# Editing a minibinder against a Streptomyces DUF6907 protein

The target is a DUF6907 domain-containing protein from Streptomyces.

Target sequence: MNTNENLSPAAVTSAKVRAVLAGVPQQPTTEQVDRWDATDRPIPFSLTSAAEQLPRRATVSVRGVLVDVQCPSWCVSPHTEKLNFIEDLTHTGEAISLPVRQFDGSVEQVLTAQLVQWPFADKSEPYMSVDADGSGECNEYHGPAGLAFADQLVAHAERIRAEVAKLNGGRS

Starting binder sequence: MSEEELREVLRELISLHAKKKPGQPGLFMIPEFDGRAFVIEANLLTGNPVIYEVISDDYNDYKPASPEDAERLSALL

Modelled complex:
Amino acid sequence: MNTNENLSPAAVTSAKVRAVLAGVPQQPTTEQVDRWDATDRPIPFSLTSAAEQLPRRATVSVRGVLVDVQCPSWCVSPHTEKLNFIEDLTHTGEAISLPVRQFDGSVEQVLTAQLVQWPFADKSEPYMSVDADGSGECNEYHGPAGLAFADQLVAHAERIRAEVAKLNGGRS
Amino acid sequence: MSEEELREVLRELISLHAKKKPGQPGLFMIPEFDGRAFVIEANLLTGNPVIYEVISDDYNDYKPASPEDAERLSALL
Repeated sequence: MNTNENLSPAAVTSAKVRAVLAGVPQQPTTEQVDRWDATDRPIPFSLTSAAEQLPRRATVSVRGVLVDVQCPSWCVSPHTEKLNFIEDLTHTGEAISLPVRQFDGSVEQVLTAQLVQWPFADKSEPYMSVDADGSGECNEYHGPAGLAFADQLVAHAERIRAEVAKLNGGRS
Repeated sequence: MSEEELREVLRELISLHAKKKPGQPGLFMIPEFDGRAFVIEANLLTGNPVIYEVISDDYNDYKPASPEDAERLSALL
């Protein structure tokens, strides 16, 4: 065993467990087990901000069992929900929205984009999720498609600027 | 949670972990089993789980599970 995943950032609980048990004999005697049971001594708790900085680790509850998971750097989910199936676990990035004024003066958020991943689903590659019209119906943009969508938005914005510029060009 | 339900959850979790991270053991904490908490390090490919009992209220202290507890928990896997 060397530098594999059991020491990864997603395994905060795993790292702590391994650190505590690094010196445990392969087969502790009954006397050793009884002594440890009677000691009630906490391990050295060295939870520092540096150990939790990057990448983030989370503990997820699945029907009462706690599972350590590694979050991608962009995930902002607190992972506080209780899941019935680990396949329902999602990583979600910061939501980016465009505020648009409605006819009645209210502001609605449209073109809401965020990175999404379902790490335990059959298709686990991250993608960009976009709710274009605020309906809650999202499109998935995989690989370069997200950049292409962003390019379309830029082009559309330039078209709008060109139309607005006609107002400043006077009364021709 | 019954032992049958715990078995179902653990088998599902361990199986999916093995599928997504082959060759790497996963860590699974059982917060309550007979009033005590346990951590299981398991990999279906090896078939030899390592089981620890949590001995502190902040879940930061562990000891090897007793042979009786380890046998009972291993039987769920």

All structures here are modeled, and the effects on binding are estimates that no experiment has tested.

## Glu12 to Arg

The starting design is the first parent, meaning the best design so far. Its Glu12, on the first helix, forms a salt bridge with target Arg63. Is Glu12 to Arg predicted to enhance affinity, reduce it or leave it unchanged?

It is predicted to reduce affinity, so the parent stays. The variant has no reliable modeled placement on the target. A likely reason is that two positive side chains now meet where opposite charges paired.

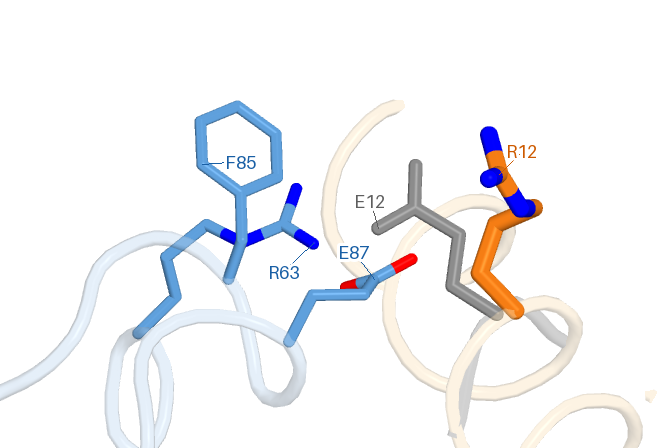
Binder Glu12 to Arg is overlaid on the parent's pose, with the old side chain gray, the new one orange, and target Arg63, Phe85 and Glu87 blue. Dashes in these pictures mark polar contacts in a single prediction; the text follows the consensus of the predictions, so the two can differ.

## Lys21 to Met and Tyr59 to Val

Neither of these binder loop residues has a steady target contact. Would dropping this variant from the panel mean missing a better predicted binder?

No, predicted binding declines, and both edits are dropped. The complex is too uncertain to interpret, and the parent's contacts do not explain the loss.

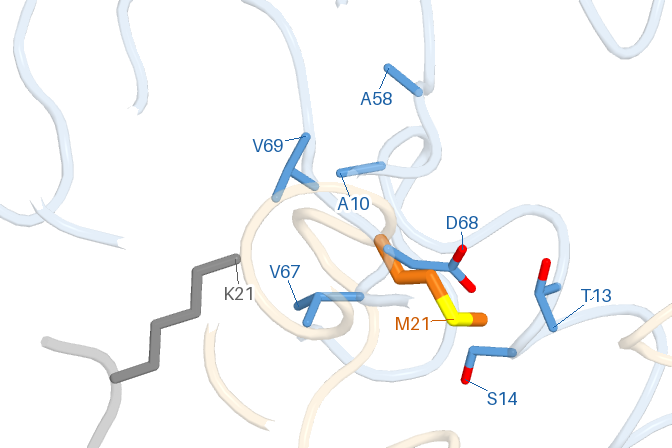
Binder Lys21 to Met is overlaid on the parent's pose, with target residues including Val67, Asp68 and Val69.

## Met1 to Ile and Lys19 to Tyr

The binder's N-terminal Met1 rests against target Gly64, while its helical Lys19 has no lasting partner on the target. Would ordering this variant be expected to give a better binder?

No, a worse one is expected, and the parent stays. No dependable binding position emerges, and either edit could be responsible.

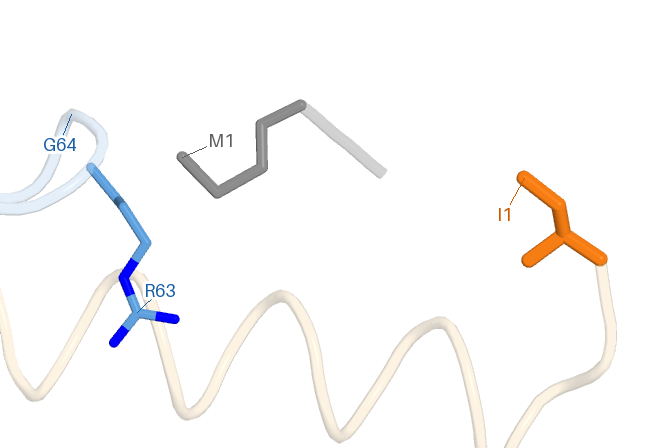
Binder Met1 to Ile is overlaid on the parent's pose, with target Arg63 and Gly64.

## Val9 to Gln

Val9, on the binder's first helix, lies against target Arg63 and Val65. Does Val9 to Gln count as enhancing, reducing or neutral for predicted affinity?

It reduces predicted affinity and is discarded. The new contacts are uncertain, but a longer, polar side chain probably suits the nonpolar surface of target Val65 poorly.

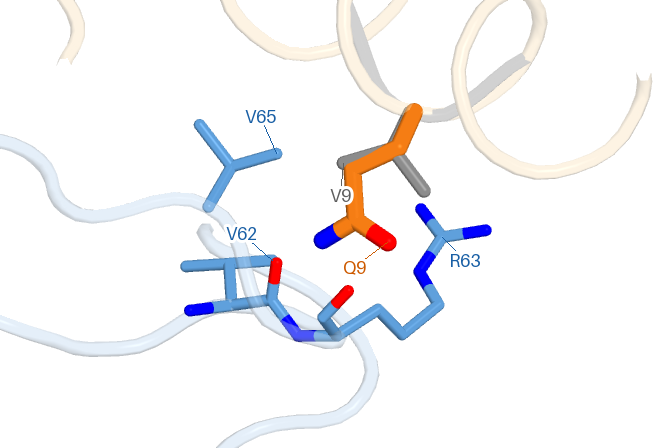
Binder Val9 to Gln is overlaid on the parent's pose, with target Val62, Arg63 and Val65.

## Asp61 to Leu

Asp61 sits in a binder loop without consistently touching the target. Would skipping Asp61 to Leu mean missing a predicted gain?

No, computed binding declines, so the aspartate stays. The variant cannot be placed with confidence, and no lost contact accounts for this.

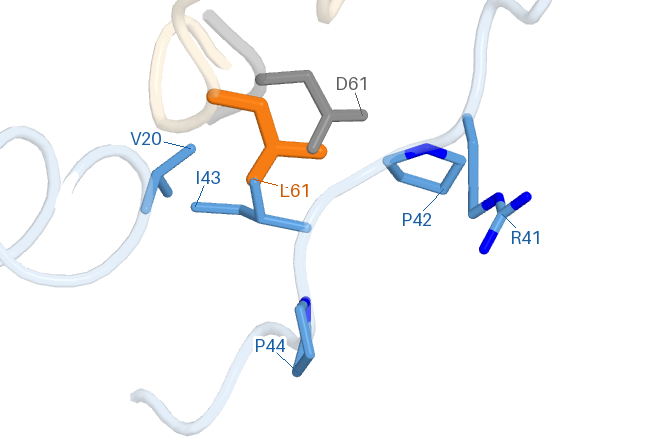
Binder Asp61 to Leu is overlaid on the parent's pose, with target residues including Val20, Arg41 and Ile43.

## Leu13 to Arg

Leu13, on the binder's first helix, meets target Val62, Val65, Val67 and Ile86. Would ordering Leu13 to Arg give a better predicted binder than the parent?

No, it is predicted to be worse and is set aside. The model finds no convincing arrangement, probably because this hydrophobic patch offers nothing to compensate for burying a charge.

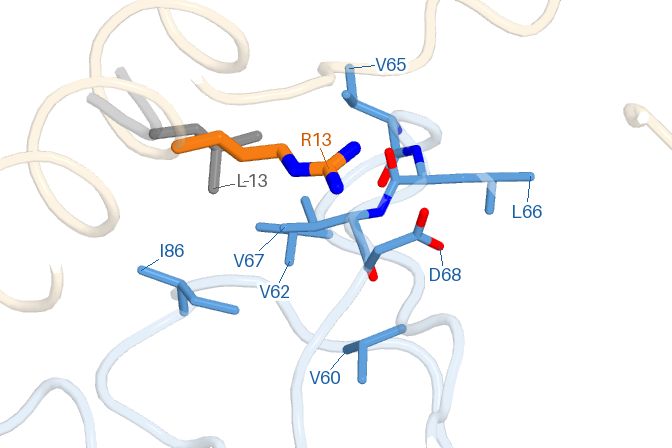
Binder Leu13 to Arg is overlaid on the parent's pose, with target residues including Val62, Val65, Val67 and Ile86.

## Leu13 to Phe and Lys21 to Ile

Binder Leu13 occupies that same hydrophobic patch, while the loop residue Lys21 has no regular target partner. Do these edits raise, lower or preserve modeled affinity?

They lower modeled affinity, and the parent stays. The binding geometry is unresolved. An aromatic ring may be too bulky for the patch, though its effect cannot be separated from the loop edit's.

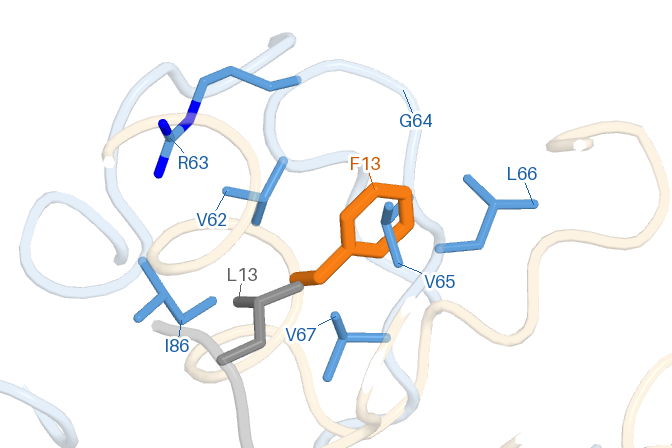
Binder Leu13 to Phe is overlaid on the parent's pose, with target residues including Val62, Val65 and Val67.

## Glu41 to Ala

Glu41, on the binder's second strand, makes no persistent target contact in the parent. Would leaving out Glu41 to Ala forfeit a better predicted binder?

No, binding is predicted to weaken, so the glutamate stays. The variant yields no trustworthy complex, and the parent's contacts leave the decline unexplained.

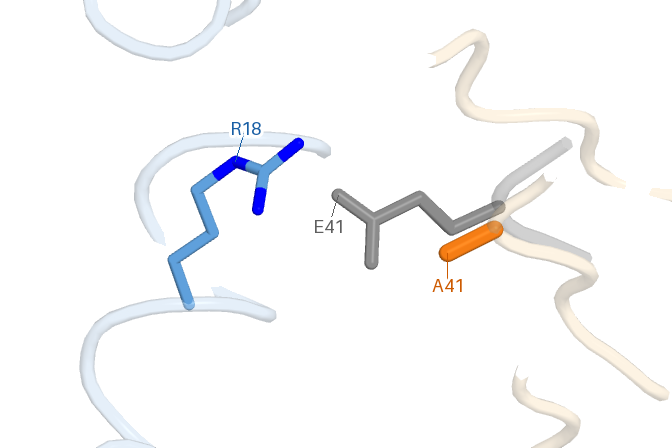
Binder Glu41 to Ala is overlaid on the parent's pose, with target Arg18.

## Leu13 to Ile

Binder Leu13 reaches from its helix to target Val62, Val65, Val67 and Ile86. Would ordering Leu13 to Ile be expected to give a better binder?

Yes, a far better one is predicted, and it becomes the parent. The binder shifts: Ile13 keeps the three target valines but leaves Ile86, and binder His17 now meets target Phe120. Isoleucine matches leucine in size and is also hydrophobic, but branches nearer the backbone, so shape is the likely cause.

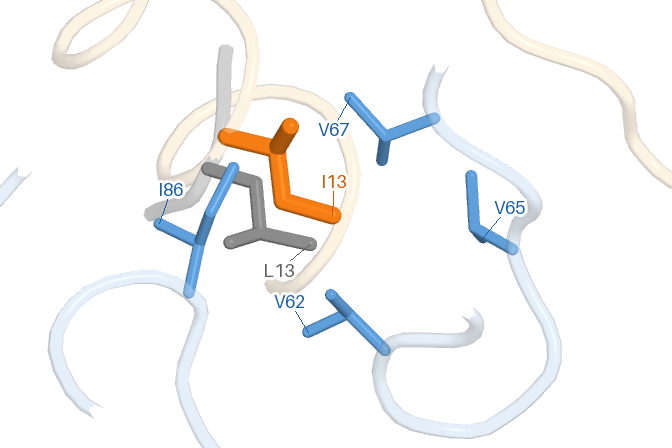
Binder Leu13 to Ile is shown with target Val62, Val65, Val67 and Ile86.

## Met1 to Val and Ile13 to Tyr

In this parent, Met1 only grazes target Arg63 and Gly64, while binder Ile13 sits on target Val62, Val65 and Val67. Is this pair enhancing, reducing or neutral for predicted affinity?

It sharply reduces predicted affinity, and both edits are discarded. No reliable placement remains. Tyrosine's bulk and hydroxyl plausibly fit the valines badly, echoing the phenylalanine variant, but neither aromatic edit is tested alone.

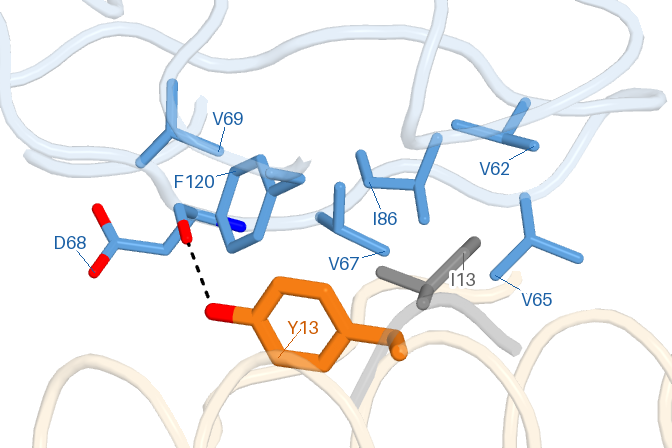
Binder Ile13 to Tyr is shown with target residues including Val62, Val65, Val67 and Phe120.

## Leu16 to Ile and Lys21 to Arg

The binder's helical Leu16 leans on target Ile86 and Glu87, and its Lys21 brushes target Phe120 from the following loop. Would dropping this variant mean missing a better predicted binder?

Yes, it is predicted to bind better and becomes the parent. The pose shifts, and Ile16 adds target Phe120 to leucine's contacts, while Arg21 still only skims that ring. Broader packing by Ile16 may explain the gain, but neither edit can be credited separately.

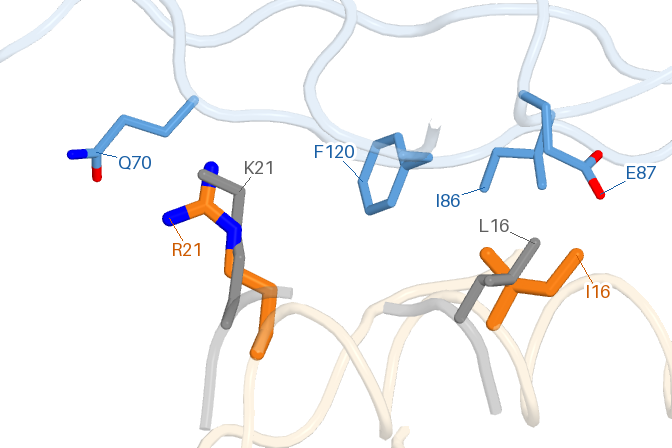
Binder Leu16 to Ile and Lys21 to Arg are shown with target Gln70, Ile86, Glu87 and Phe120.

## Asn60 to Phe

Asn60, in a binder loop, hydrogen-bonds through its backbone to target Arg18. Would ordering Asn60 to Phe improve on the parent's predicted binding?

No, the two are predicted to be about equivalent, so the parent stays. Phe60 finds no stable target contact, while the binder moves and its Leu27 meets target Phe45. The loss and gain may offset each other.

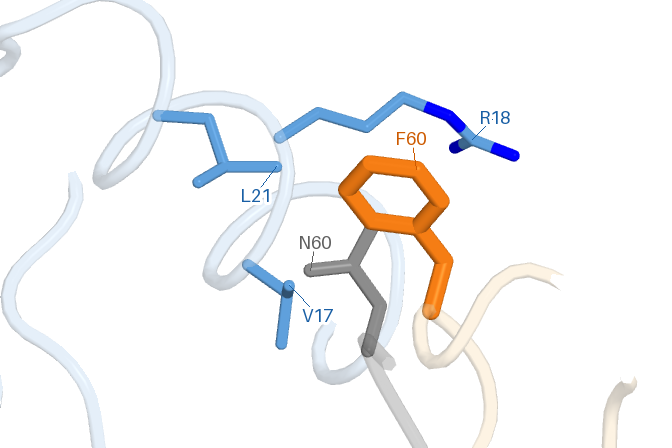
Binder Asn60 to Phe is shown with target Val17, Arg18 and Leu21.

## Ile16 to Asp

Ile16, on the binder's first helix, touches target Ile86, Glu87 and Phe120. Does Ile16 to Asp strengthen, weaken or preserve computed affinity?

It greatly weakens computed affinity and is discarded. Asp16 still touches target Ile86, but loses Phe120 and brings a negative charge close to Glu87. Binder Lys20 also loses a hydrogen bond to the backbone of target Asp122. Repulsion and lost hydrophobic packing probably both contribute.

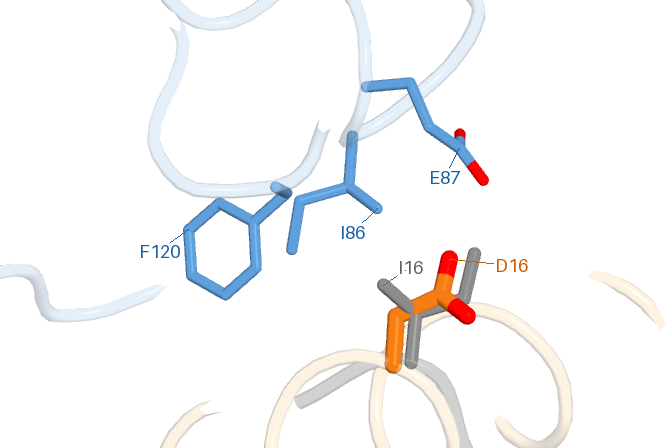
Binder Ile16 to Asp is shown with target Ile86, Glu87 and Phe120.

## Met29 to Ile

Met29, on the binder's first strand, lies against target Leu66, and their backbones share a hydrogen bond. Would omitting Met29 to Ile mean missing a predicted improvement?

No, modeled binding is about the same, and the parent stays. Ile29 keeps both interactions, which suggests that either nonpolar side chain supports this backbone pairing.

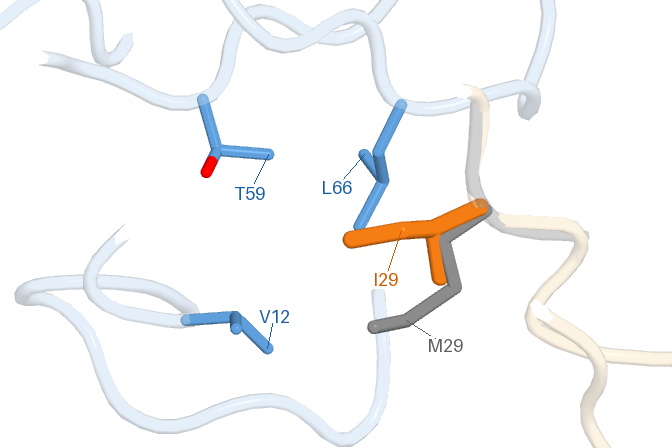
Binder Met29 to Ile is shown with target Val12, Thr59 and Leu66, the parent overlaid on the variant's pose.

## His17 to Trp

His17, on the binder's first helix, contacts target Phe120. Would ordering His17 to Trp give a better predicted binder?

Yes, it is predicted to be better and becomes the parent. Trp17 reaches both Val67 and Phe120 of the target, so its larger ring system probably helps by bridging two hydrophobic surfaces. A close approach between binder Glu12 and the like-charged target Glu87 also disappears, which may contribute.

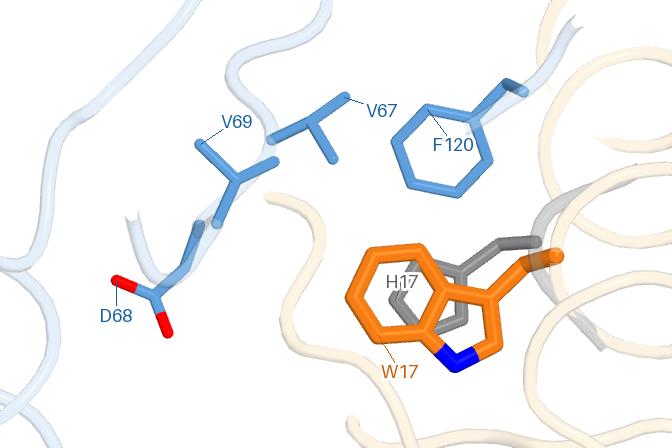
Binder His17 to Trp is shown with target Val67, Asp68, Val69 and Phe120.

## Glu12 to Met

The binder's helical Glu12 forms its salt bridge with target Arg63 in this parent too. Is Glu12 to Met expected to be affinity-enhancing, affinity-reducing or affinity-neutral?

It is expected to be roughly neutral, so the glutamate stays. Met12 trades the bridge for contacts with target Val62, Phe85 and Ile86. Hydrophobic packing apparently can replace the charge pair, so arginine's earlier loss may reflect repulsion or a lack of such compensation.

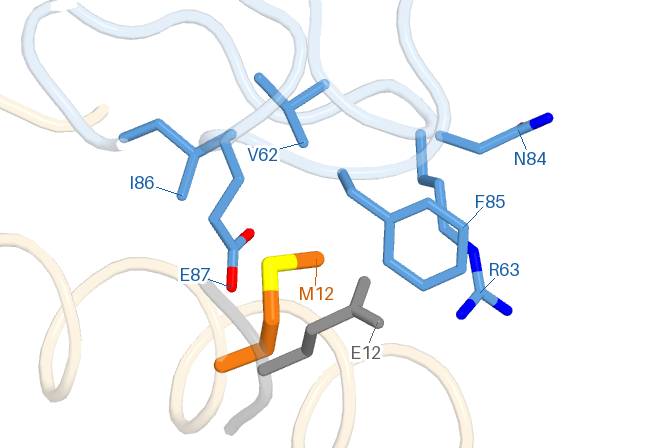
Binder Glu12 to Met is shown with target residues including Val62, Arg63, Phe85 and Ile86.

## Trp17 to Val

From the binder's first helix, Trp17 spans target Val67 and Phe120. Would dropping Trp17 to Val from the panel mean missing a better predicted binder?

No, predicted binding declines, and the tryptophan stays. The new valine reaches only target Phe120. Binder Leu27 gains contact with target Asp68, but binder Tyr62 loses its backbone hydrogen bond to target Ser14. Valine, like histidine, is probably too small to bridge both surfaces.

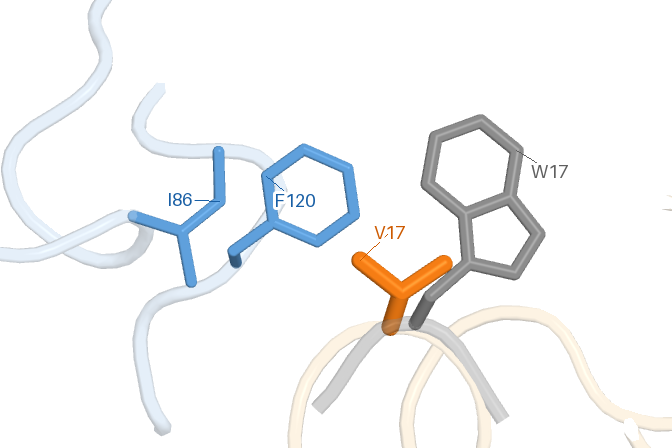
Binder Trp17 to Val is shown with target Ile86 and Phe120, the parent overlaid on the variant's pose.

## Leu13 to Ile, Leu16 to Ile, His17 to Trp and Lys21 to Arg together

The best design carries these four edits. It is predicted to bind far better than the start, and its interface is modeled with confidence.

Final binder sequence: MSEEELREVLREIISIWAKKRPGQPGLFMIPEFDGRAFVIEANLLTGNPVIYEVISDDYNDYKPASPEDAERLSALL

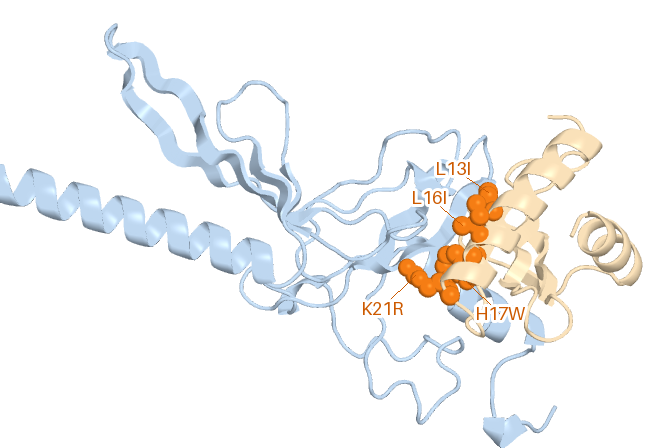
The whole final complex shows the target in pale blue and the binder in pale orange, with side chains that differ from the start as orange spheres.

The predictions favor a closely fitted hydrophobic face on the binder's first helix. Binder Val9, Leu10 and Ile13 together cover target Val62, Val65 and Val67, with isoleucine the best residue tried at position 13. Position 16 suits a nonpolar side chain reaching target Ile86 and Phe120, and position 17 a large aromatic spanning target Val67 and Phe120. Binder Lys20 and Arg21 also lie against target Phe120. Position 12 accepts either glutamate, paired with target Arg63, or methionine, packed nearby.

Beyond the helix, the modeled interface pairs the backbones of binder Leu27 and Met29 with target Asp68 and Leu66, respectively, and isoleucine serves about as well at 29. Binder Tyr52, Asn60, Tyr62 and Pro64 meet the target's N-terminal helix, and binder Glu41 now forms a salt bridge with target Lys16.

The predictions disfavor arginine at binder positions 12 and 13, aspartate at 16, glutamine at 9 and a small side chain at 17. Aromatics at 13 also look unfavorable, though that evidence comes from paired edits. They also argue against assuming that a residue without steady contacts is free to change, since editing binder Glu41 or Asp61 alone weakens predicted binding.